# Side-chain changes in an antibody Fv against the Hse1 VHS domain

The target was the VHS domain of the class E vacuolar protein-sorting machinery protein Hse1 from Aspergillus clavatus.

Target sequence: ATDENLTSENWEYILDVCDKVAAEESGAKDAVAAMIKRLAHRNANVQLYTLELANALAQNCGPKIHRELASRSFTDALLRLANDRNTHQQVKSKILERMHDWTRMFSSNPDFGIMEQAYMKLKTQNPNLQ

Starting Fv, numbered sequentially along each chain: VH: QVQLQESGPGLVKPSETLSLTCTVSGFSVKYLFLHWVRQAPGKGLEWLGVIFFMGQTEYNTPFTSRLTISVDTSKNQFSLKLSSVTAADTAVYYCARMQDGALAHWGQGTLVTVSS VL: EIVLTQSPDFQSVTPKEKVTITCRASQSVGSKLHWYQQKPDQSPKLLIKHNSELESGIPSRFSGSGSGTDFTLTINSLEAEDAATYYCQQYYKGLVTFGQGTKLEIK

All structures and binding outcomes were computed predictions rather than measurements.

## Heavy Q56V and heavy E58I

In the starting design, which served as the first reference, neither heavy Gln56 nor heavy Glu58 in CDR-H2 touched the target consistently. With Q56V and E58I, the prediction was that the Fv might well bind much as before. Heavy Val56 rested against target Trp11, while heavy Ile58 found no lasting partner. The added hydrophobic surface brought no evident benefit, and the reference was kept.

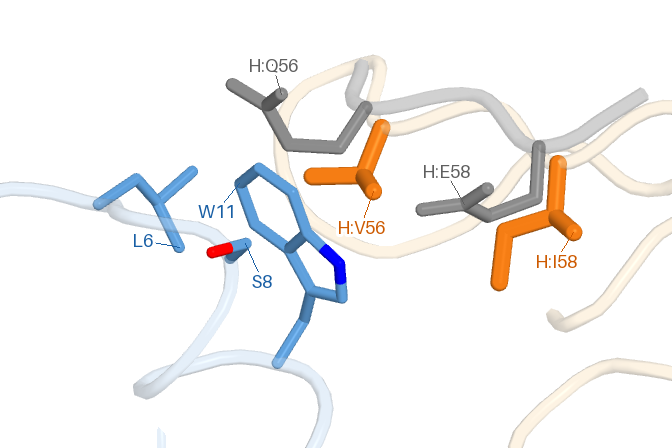
Heavy Q56V and E58I, with old side chains in gray, new ones in orange, and target Leu6, Ser8 and Trp11 in blue. Each close-up shows one of several predicted models, with close polar atoms joined by dashes; the text goes by what most predictions agree on, which may be fewer bonds.

## Heavy Y31N and light Y91H

Heavy Tyr31 in CDR-H1 hydrogen-bonded to target Glu52 and Arg98 and lay along the helix bearing Asn55, Ala56 and Gln59. Light Tyr91 in CDR-L3 touched target Leu15. The variant was predicted to bind about the same and was not retained. Heavy Asn31 kept the Glu52 bond but covered less of the helix, while light His91 hydrogen-bonded to target Asp19. A gain on one chain may have offset a loss on the other.

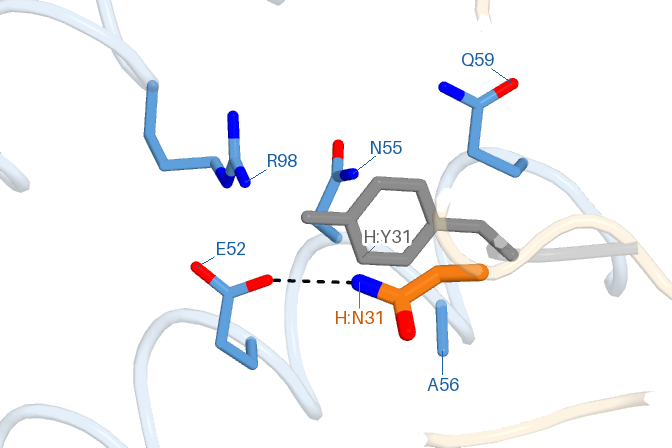
Heavy Y31N with target Glu52, Asn55, Ala56, Gln59 and Arg98.

## Heavy F27H and light G94L

Heavy Phe27 in CDR-H1 leaned on target Gln59, whereas light Gly94 in CDR-L3 had no stable contact. Together, F27H and G94L strongly disfavored predicted binding and were dropped. Heavy His27 hydrogen-bonded to Gln59 and light Leu94 reached target Leu15, but heavy Tyr31 and Phe53 lost their packing against target Asn55 and Glu52, respectively. The new contacts may have come at the expense of the fit along that helix.

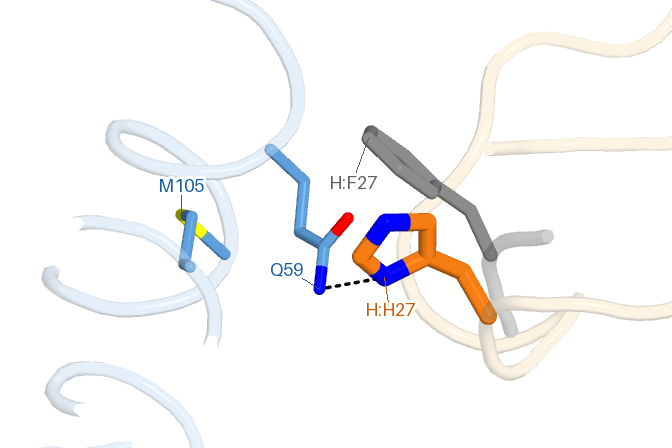
Heavy F27H with target Gln59 and Met105.

## Heavy F52W and light K32Y

Heavy Phe52 in CDR-H2 had no regular partner, and light Lys32 in CDR-L1 lay against target Asp19. The computed affinity of the F52W and K32Y variant came out far behind that of the reference. No reliable binding arrangement emerged. Removing a positive charge beside Asp19, or crowding the interface with tryptophan, could have been responsible.

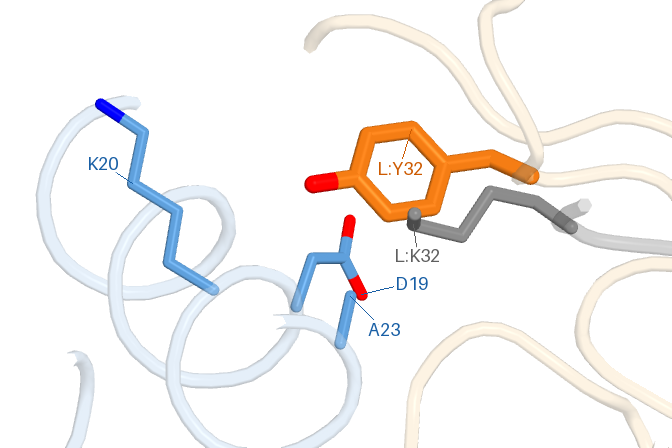
Light K32Y with target Asp19, Lys20 and Ala23.

## Heavy K30A and heavy F33I

In CDR-H1, heavy Lys30 formed a salt bridge with target Glu52, and heavy Phe33 contacted target Ile14, Leu15 and Asn60. The prediction classed K30A with F33I as strongly affinity-reducing and left the placement of the Fv uncertain. Because the salt bridge had disappeared without net penalty in the Y31N variant, loss of the aromatic ring was the more plausible cause, although it was not isolated.

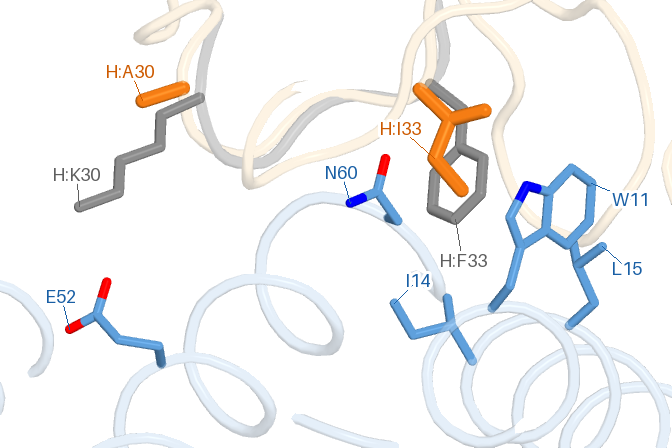
Heavy F33I and K30A with target Trp11, Ile14, Leu15, Glu52 and Asn60.

## Heavy K30N and heavy Y31Q

These changes put amides in place of heavy Lys30 and Tyr31, the polar partners of target Glu52. There was reason to expect much weaker binding than with the reference. The complex could not be modelled dependably. Since asparagine had been tolerated at heavy position 31 alongside light Y91H, the missing ring alone was an incomplete explanation.

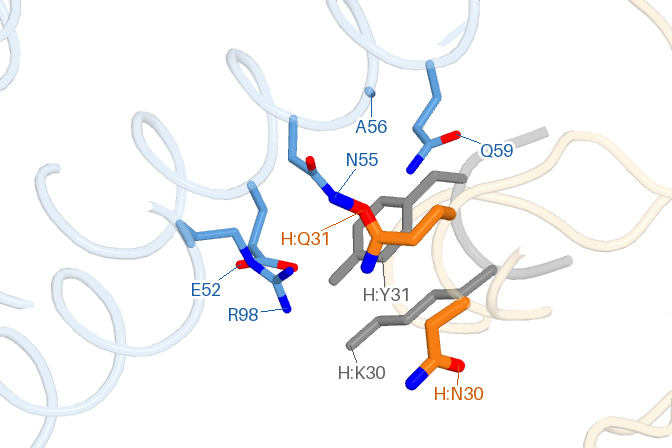
Heavy Y31Q and K30N with target Glu52, Asn55, Ala56, Gln59 and Arg98.

## Heavy R97L and light K93N

Heavy Arg97 in CDR-H3 hydrogen-bonded to the backbone of target Gln59, while light Lys93 in CDR-L3 made no persistent contact. With R97L and K93N, the Fv was predicted to bind far less avidly. Its orientation was unresolved. A leucine side chain cannot form hydrogen bonds, which may have mattered, but a contribution from the light-chain change could not be excluded.

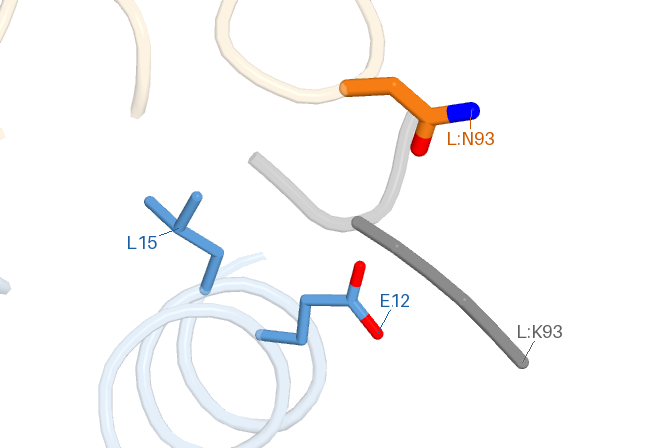
Light K93N with target Glu12 and Leu15.

## Heavy F53H and heavy R97Q

Heavy Phe53 in CDR-H2 sat among target Ile14, Tyr49, Glu52 and Ala56, and heavy Arg97 held the target Gln59 backbone. F53H with R97Q made little difference to modelled binding, so the reference stood. Heavy His53 hydrogen-bonded to target Asn10 and touched Trp11 and Ile14, while heavy Gln97 only grazed target Gln59 and Asn60. The arginine bond thus seemed dispensable here, perhaps because the histidine compensated.

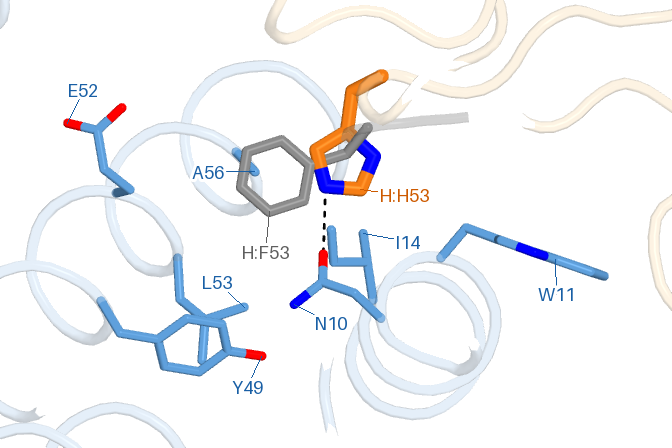
Heavy F53H with target Asn10, Trp11, Ile14, Tyr49, Glu52 and Ala56.

## Heavy E58N and heavy D100Q

Heavy Glu58 lacked a steady partner, whereas heavy Asp100 in CDR-H3 shared a backbone-to-backbone hydrogen bond with target Asn60. E58N with D100Q disfavored binding in the prediction. Heavy Asn58 brushed target Trp11, and heavy Gln100 made only marginal contacts around Asn60. Light Lys32 also left target Asp19, suggesting that the Fv sat more loosely on this side.

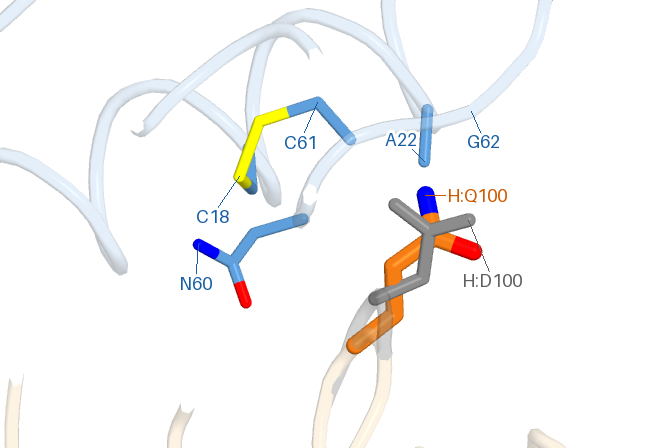
Heavy D100Q with target Cys18, Ala22, Asn60 and Cys61.

## Heavy F53I and heavy Q56T

This variant replaced heavy Phe53, which spanned target Ile14 and the Glu52 helix, and the unengaged heavy Gln56. Its computed affinity probably fell behind that of the reference. Heavy Ile53 touched target Leu6 instead, while heavy Thr56 bonded to the target Ser8 backbone and met Trp11. CDR-H1 lost contacts with target Glu52, Ala56 and Gln59, so gains near the N-terminus may not have repaid losses along the helix.

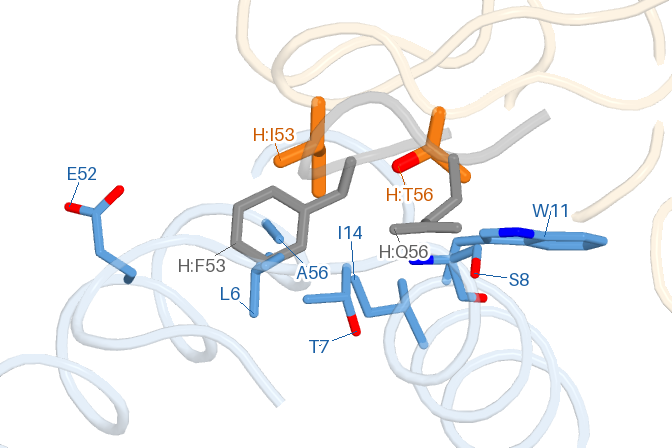
Heavy F53I and Q56T with target Leu6, Ser8, Trp11, Ile14, Glu52 and Ala56.

## Heavy M98A and heavy G101N

Within CDR-H3, heavy Met98 rested on target Leu15, and heavy Gly101 had no consistent contact. M98A with G101N was predicted to be affinity-enhancing and became the reference. Heavy Ala98 scarcely reached target Asn60, but heavy Asn101 packed against Leu15 and hydrogen-bonded to both its backbone and target Asp19. Light Tyr91 now engaged Asp19 too. Shortening the methionine may have made room for an amide suited to these hydrogen-bond acceptors, although neither change was examined alone.

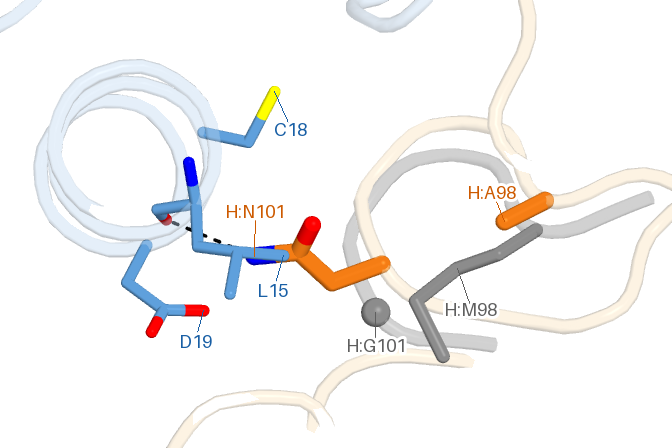
Heavy G101N and M98A with target Leu15, Cys18 and Asp19.

## Heavy F27T and heavy R97H

Heavy Phe27 and Arg97 both engaged target Gln59, through packing and a bond to its backbone, respectively. There was reason to expect weaker binding from F27T with R97H, though with some doubt, and the pair was set aside. Both new residues hydrogen-bonded to Gln59, and heavy His97 also bonded to target Asn60. As with F27H, a polar contact may have been a poor substitute for the phenyl ring.

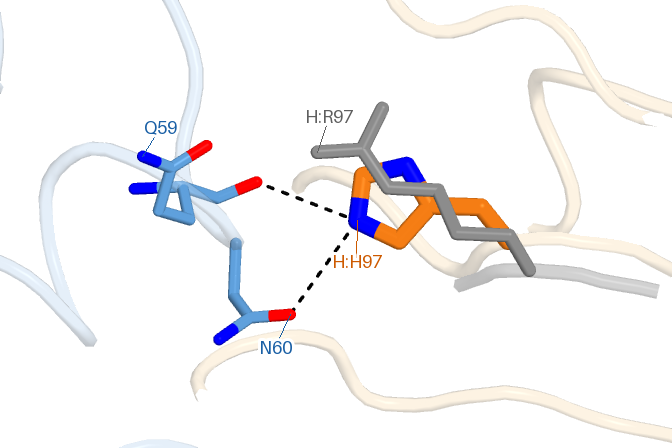
Heavy R97H with target Gln59 and Asn60.

## Heavy F52Y and light Y91N

In this reference, heavy Phe52 touched target Trp11, and light Tyr91 packed against and hydrogen-bonded to target Asp19. F52Y with Y91N made modelled binding worse. Heavy Tyr52 still met Trp11, but light Asn91 had no lasting contact. Asparagine was probably too short to reach Asp19, although the added hydroxyl on the heavy chain might also have carried a cost.

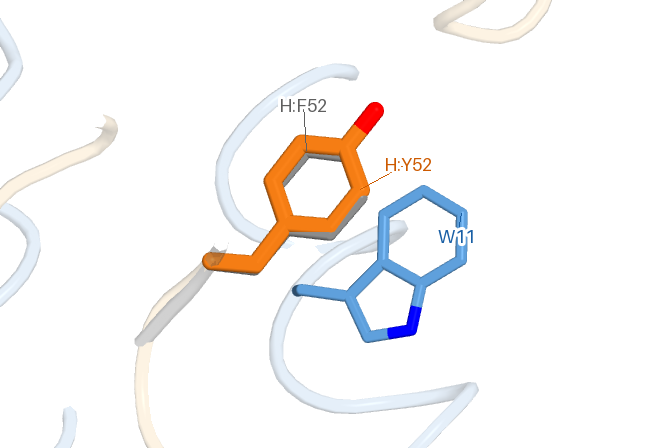
Heavy F52Y with target Trp11.

## Heavy M54K and heavy D100Q

Heavy Met54 in CDR-H2 touched target Asp3, while heavy Asp100 bonded to the backbones of target Asn60 and Gly62 and lay against Cys61. M54K with D100Q slightly favored predicted binding, and both were carried forward. Heavy Lys54 had no fixed partner, and heavy Gln100 kept the Asn60 bond while packing against Cys61 and Gly62. A more positive Fv may have suited the acidic target surface. D100Q had earlier accompanied a decline, so any benefit from it appeared to depend on context.

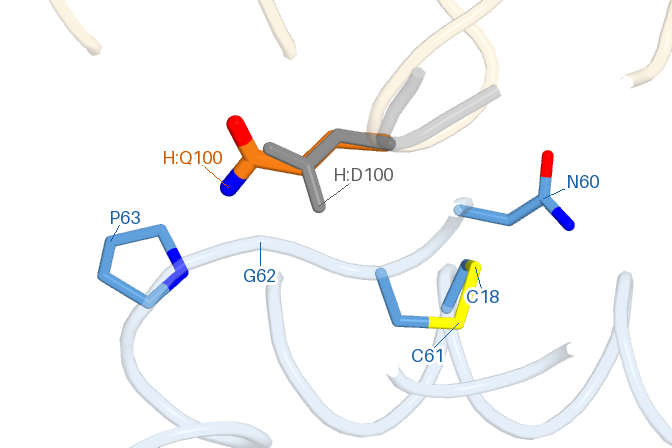
Heavy D100Q with target Asn60, Cys61, Gly62 and Pro63.

## Heavy Q56N and light Y91H

Heavy Gln56 now touched target Thr7 and hydrogen-bonded to Trp11, while light Tyr91 bonded to target Asp19. The predicted affinity of the Q56N and Y91H variant came out ahead, making it the reference. Heavy Asn56 kept only packing against Trp11, and light His91 reproduced the tyrosine's interactions with Asp19. The contacts did not explain the gain, though the smaller ring may have met the carboxylate with better geometry.

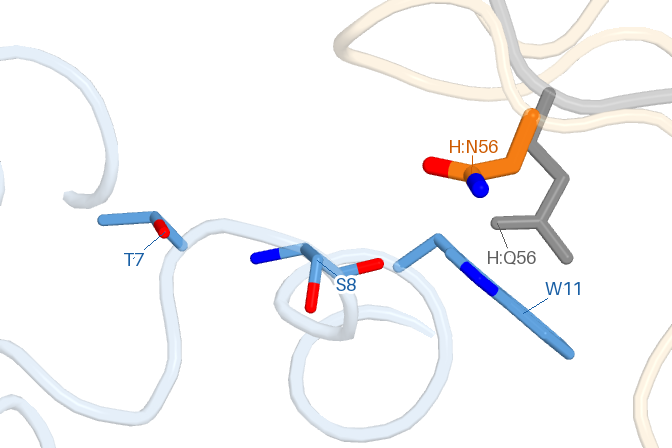
Heavy Q56N with target Thr7, Ser8 and Trp11.

## Heavy N56E and light H91Y

Heavy Asn56, beside target Trp11, became glutamate, and light His91, bonded to target Asp19, reverted to tyrosine. Binding was expected to be weaker, and the reference was kept. Heavy Glu56 hydrogen-bonded to target Thr7 and the Ser8 backbone, while light Tyr91 settled against target Leu15. Giving up the Trp11 and Asp19 contacts apparently outweighed the new bonds.

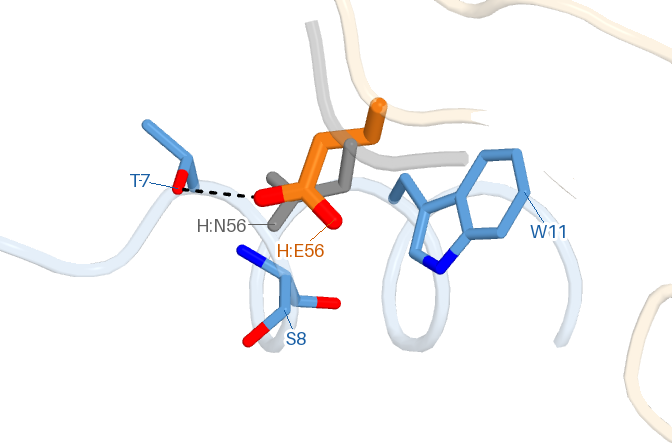
Heavy N56E with target Thr7, Ser8 and Trp11.

## Heavy Q99N and light G94M

Heavy Gln99 in CDR-H3 only skimmed target Gln59 and Asn60, as light Gly94 did target Leu15. With Q99N and G94M, the prediction was that the Fv might well bind as before, and neither was adopted. Heavy Asn99 remained peripheral, while light Met94 covered target Trp11 and Leu15. That gain may have been cancelled as heavy Asn56 and light His91 lost packing against Trp11 and target Asp19, respectively.

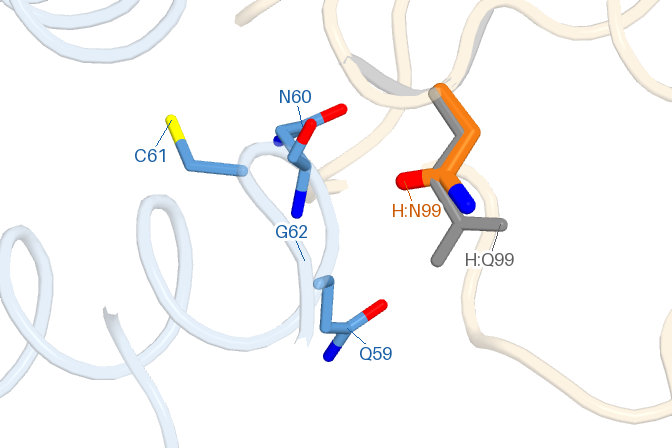
Heavy Q99N with target Gln59, Asn60, Cys61 and Gly62.

## The resulting design and the target's preferences

The best design carried heavy M54K, Q56N, M98A, D100Q and G101N with light Y91H. It was predicted to bind far better than the starting Fv, with a confidently modelled interface.

Final sequence: VH: QVQLQESGPGLVKPSETLSLTCTVSGFSVKYLFLHWVRQAPGKGLEWLGVIFFKGNTEYNTPFTSRLTISVDTSKNQFSLKLSSVTAADTAVYYCARAQQNALAHWGQGTLVTVSS VL: EIVLTQSPDFQSVTPKEKVTITCRASQSVGSKLHWYQQKPDQSPKLLIKHNSELESGIPSRFSGSGSGTDFTLTINSLEAEDAATYYCQQHYKGLVTFGQGTKLEIK

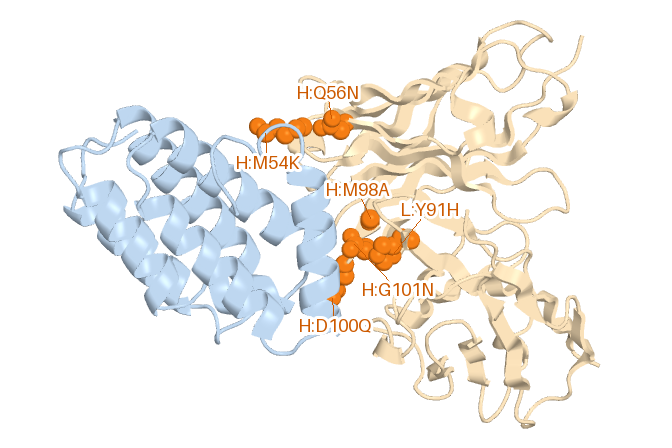
The final complex, with the target in pale blue, the binder in pale orange and side chains that differ from the start as orange spheres.

Because changes came in pairs, preferences at single positions remained inferences. The predictions favored aromatic residues against the target's helices: heavy Phe33 over target Trp11, Ile14 and Leu15, heavy Tyr31 bonding to target Glu52 and Arg98, and heavy Phe27 against target Gln59. Heavy Phe52, Asn56 and Glu58 completed the packing around Trp11.

They also favored polar partners around target Asp19, namely heavy Asn101 paired with a small heavy Ala98, light His91 and light Lys32. Along target Gln59 to Gly62, the preferred arrangement kept the hydrogen bonds that heavy Arg97 and the main chain of heavy Gln100 made to the target backbone.

The predictions argued against pairs that made heavy position 27 polar, put aliphatic residues at heavy 33 or 97, placed amides at both heavy 30 and 31, enlarged heavy Phe52, or removed a partner of Asp19. Extra hydrogen bonds to target residues 7 to 10 brought no net predicted gain in variants that also gave up established contacts.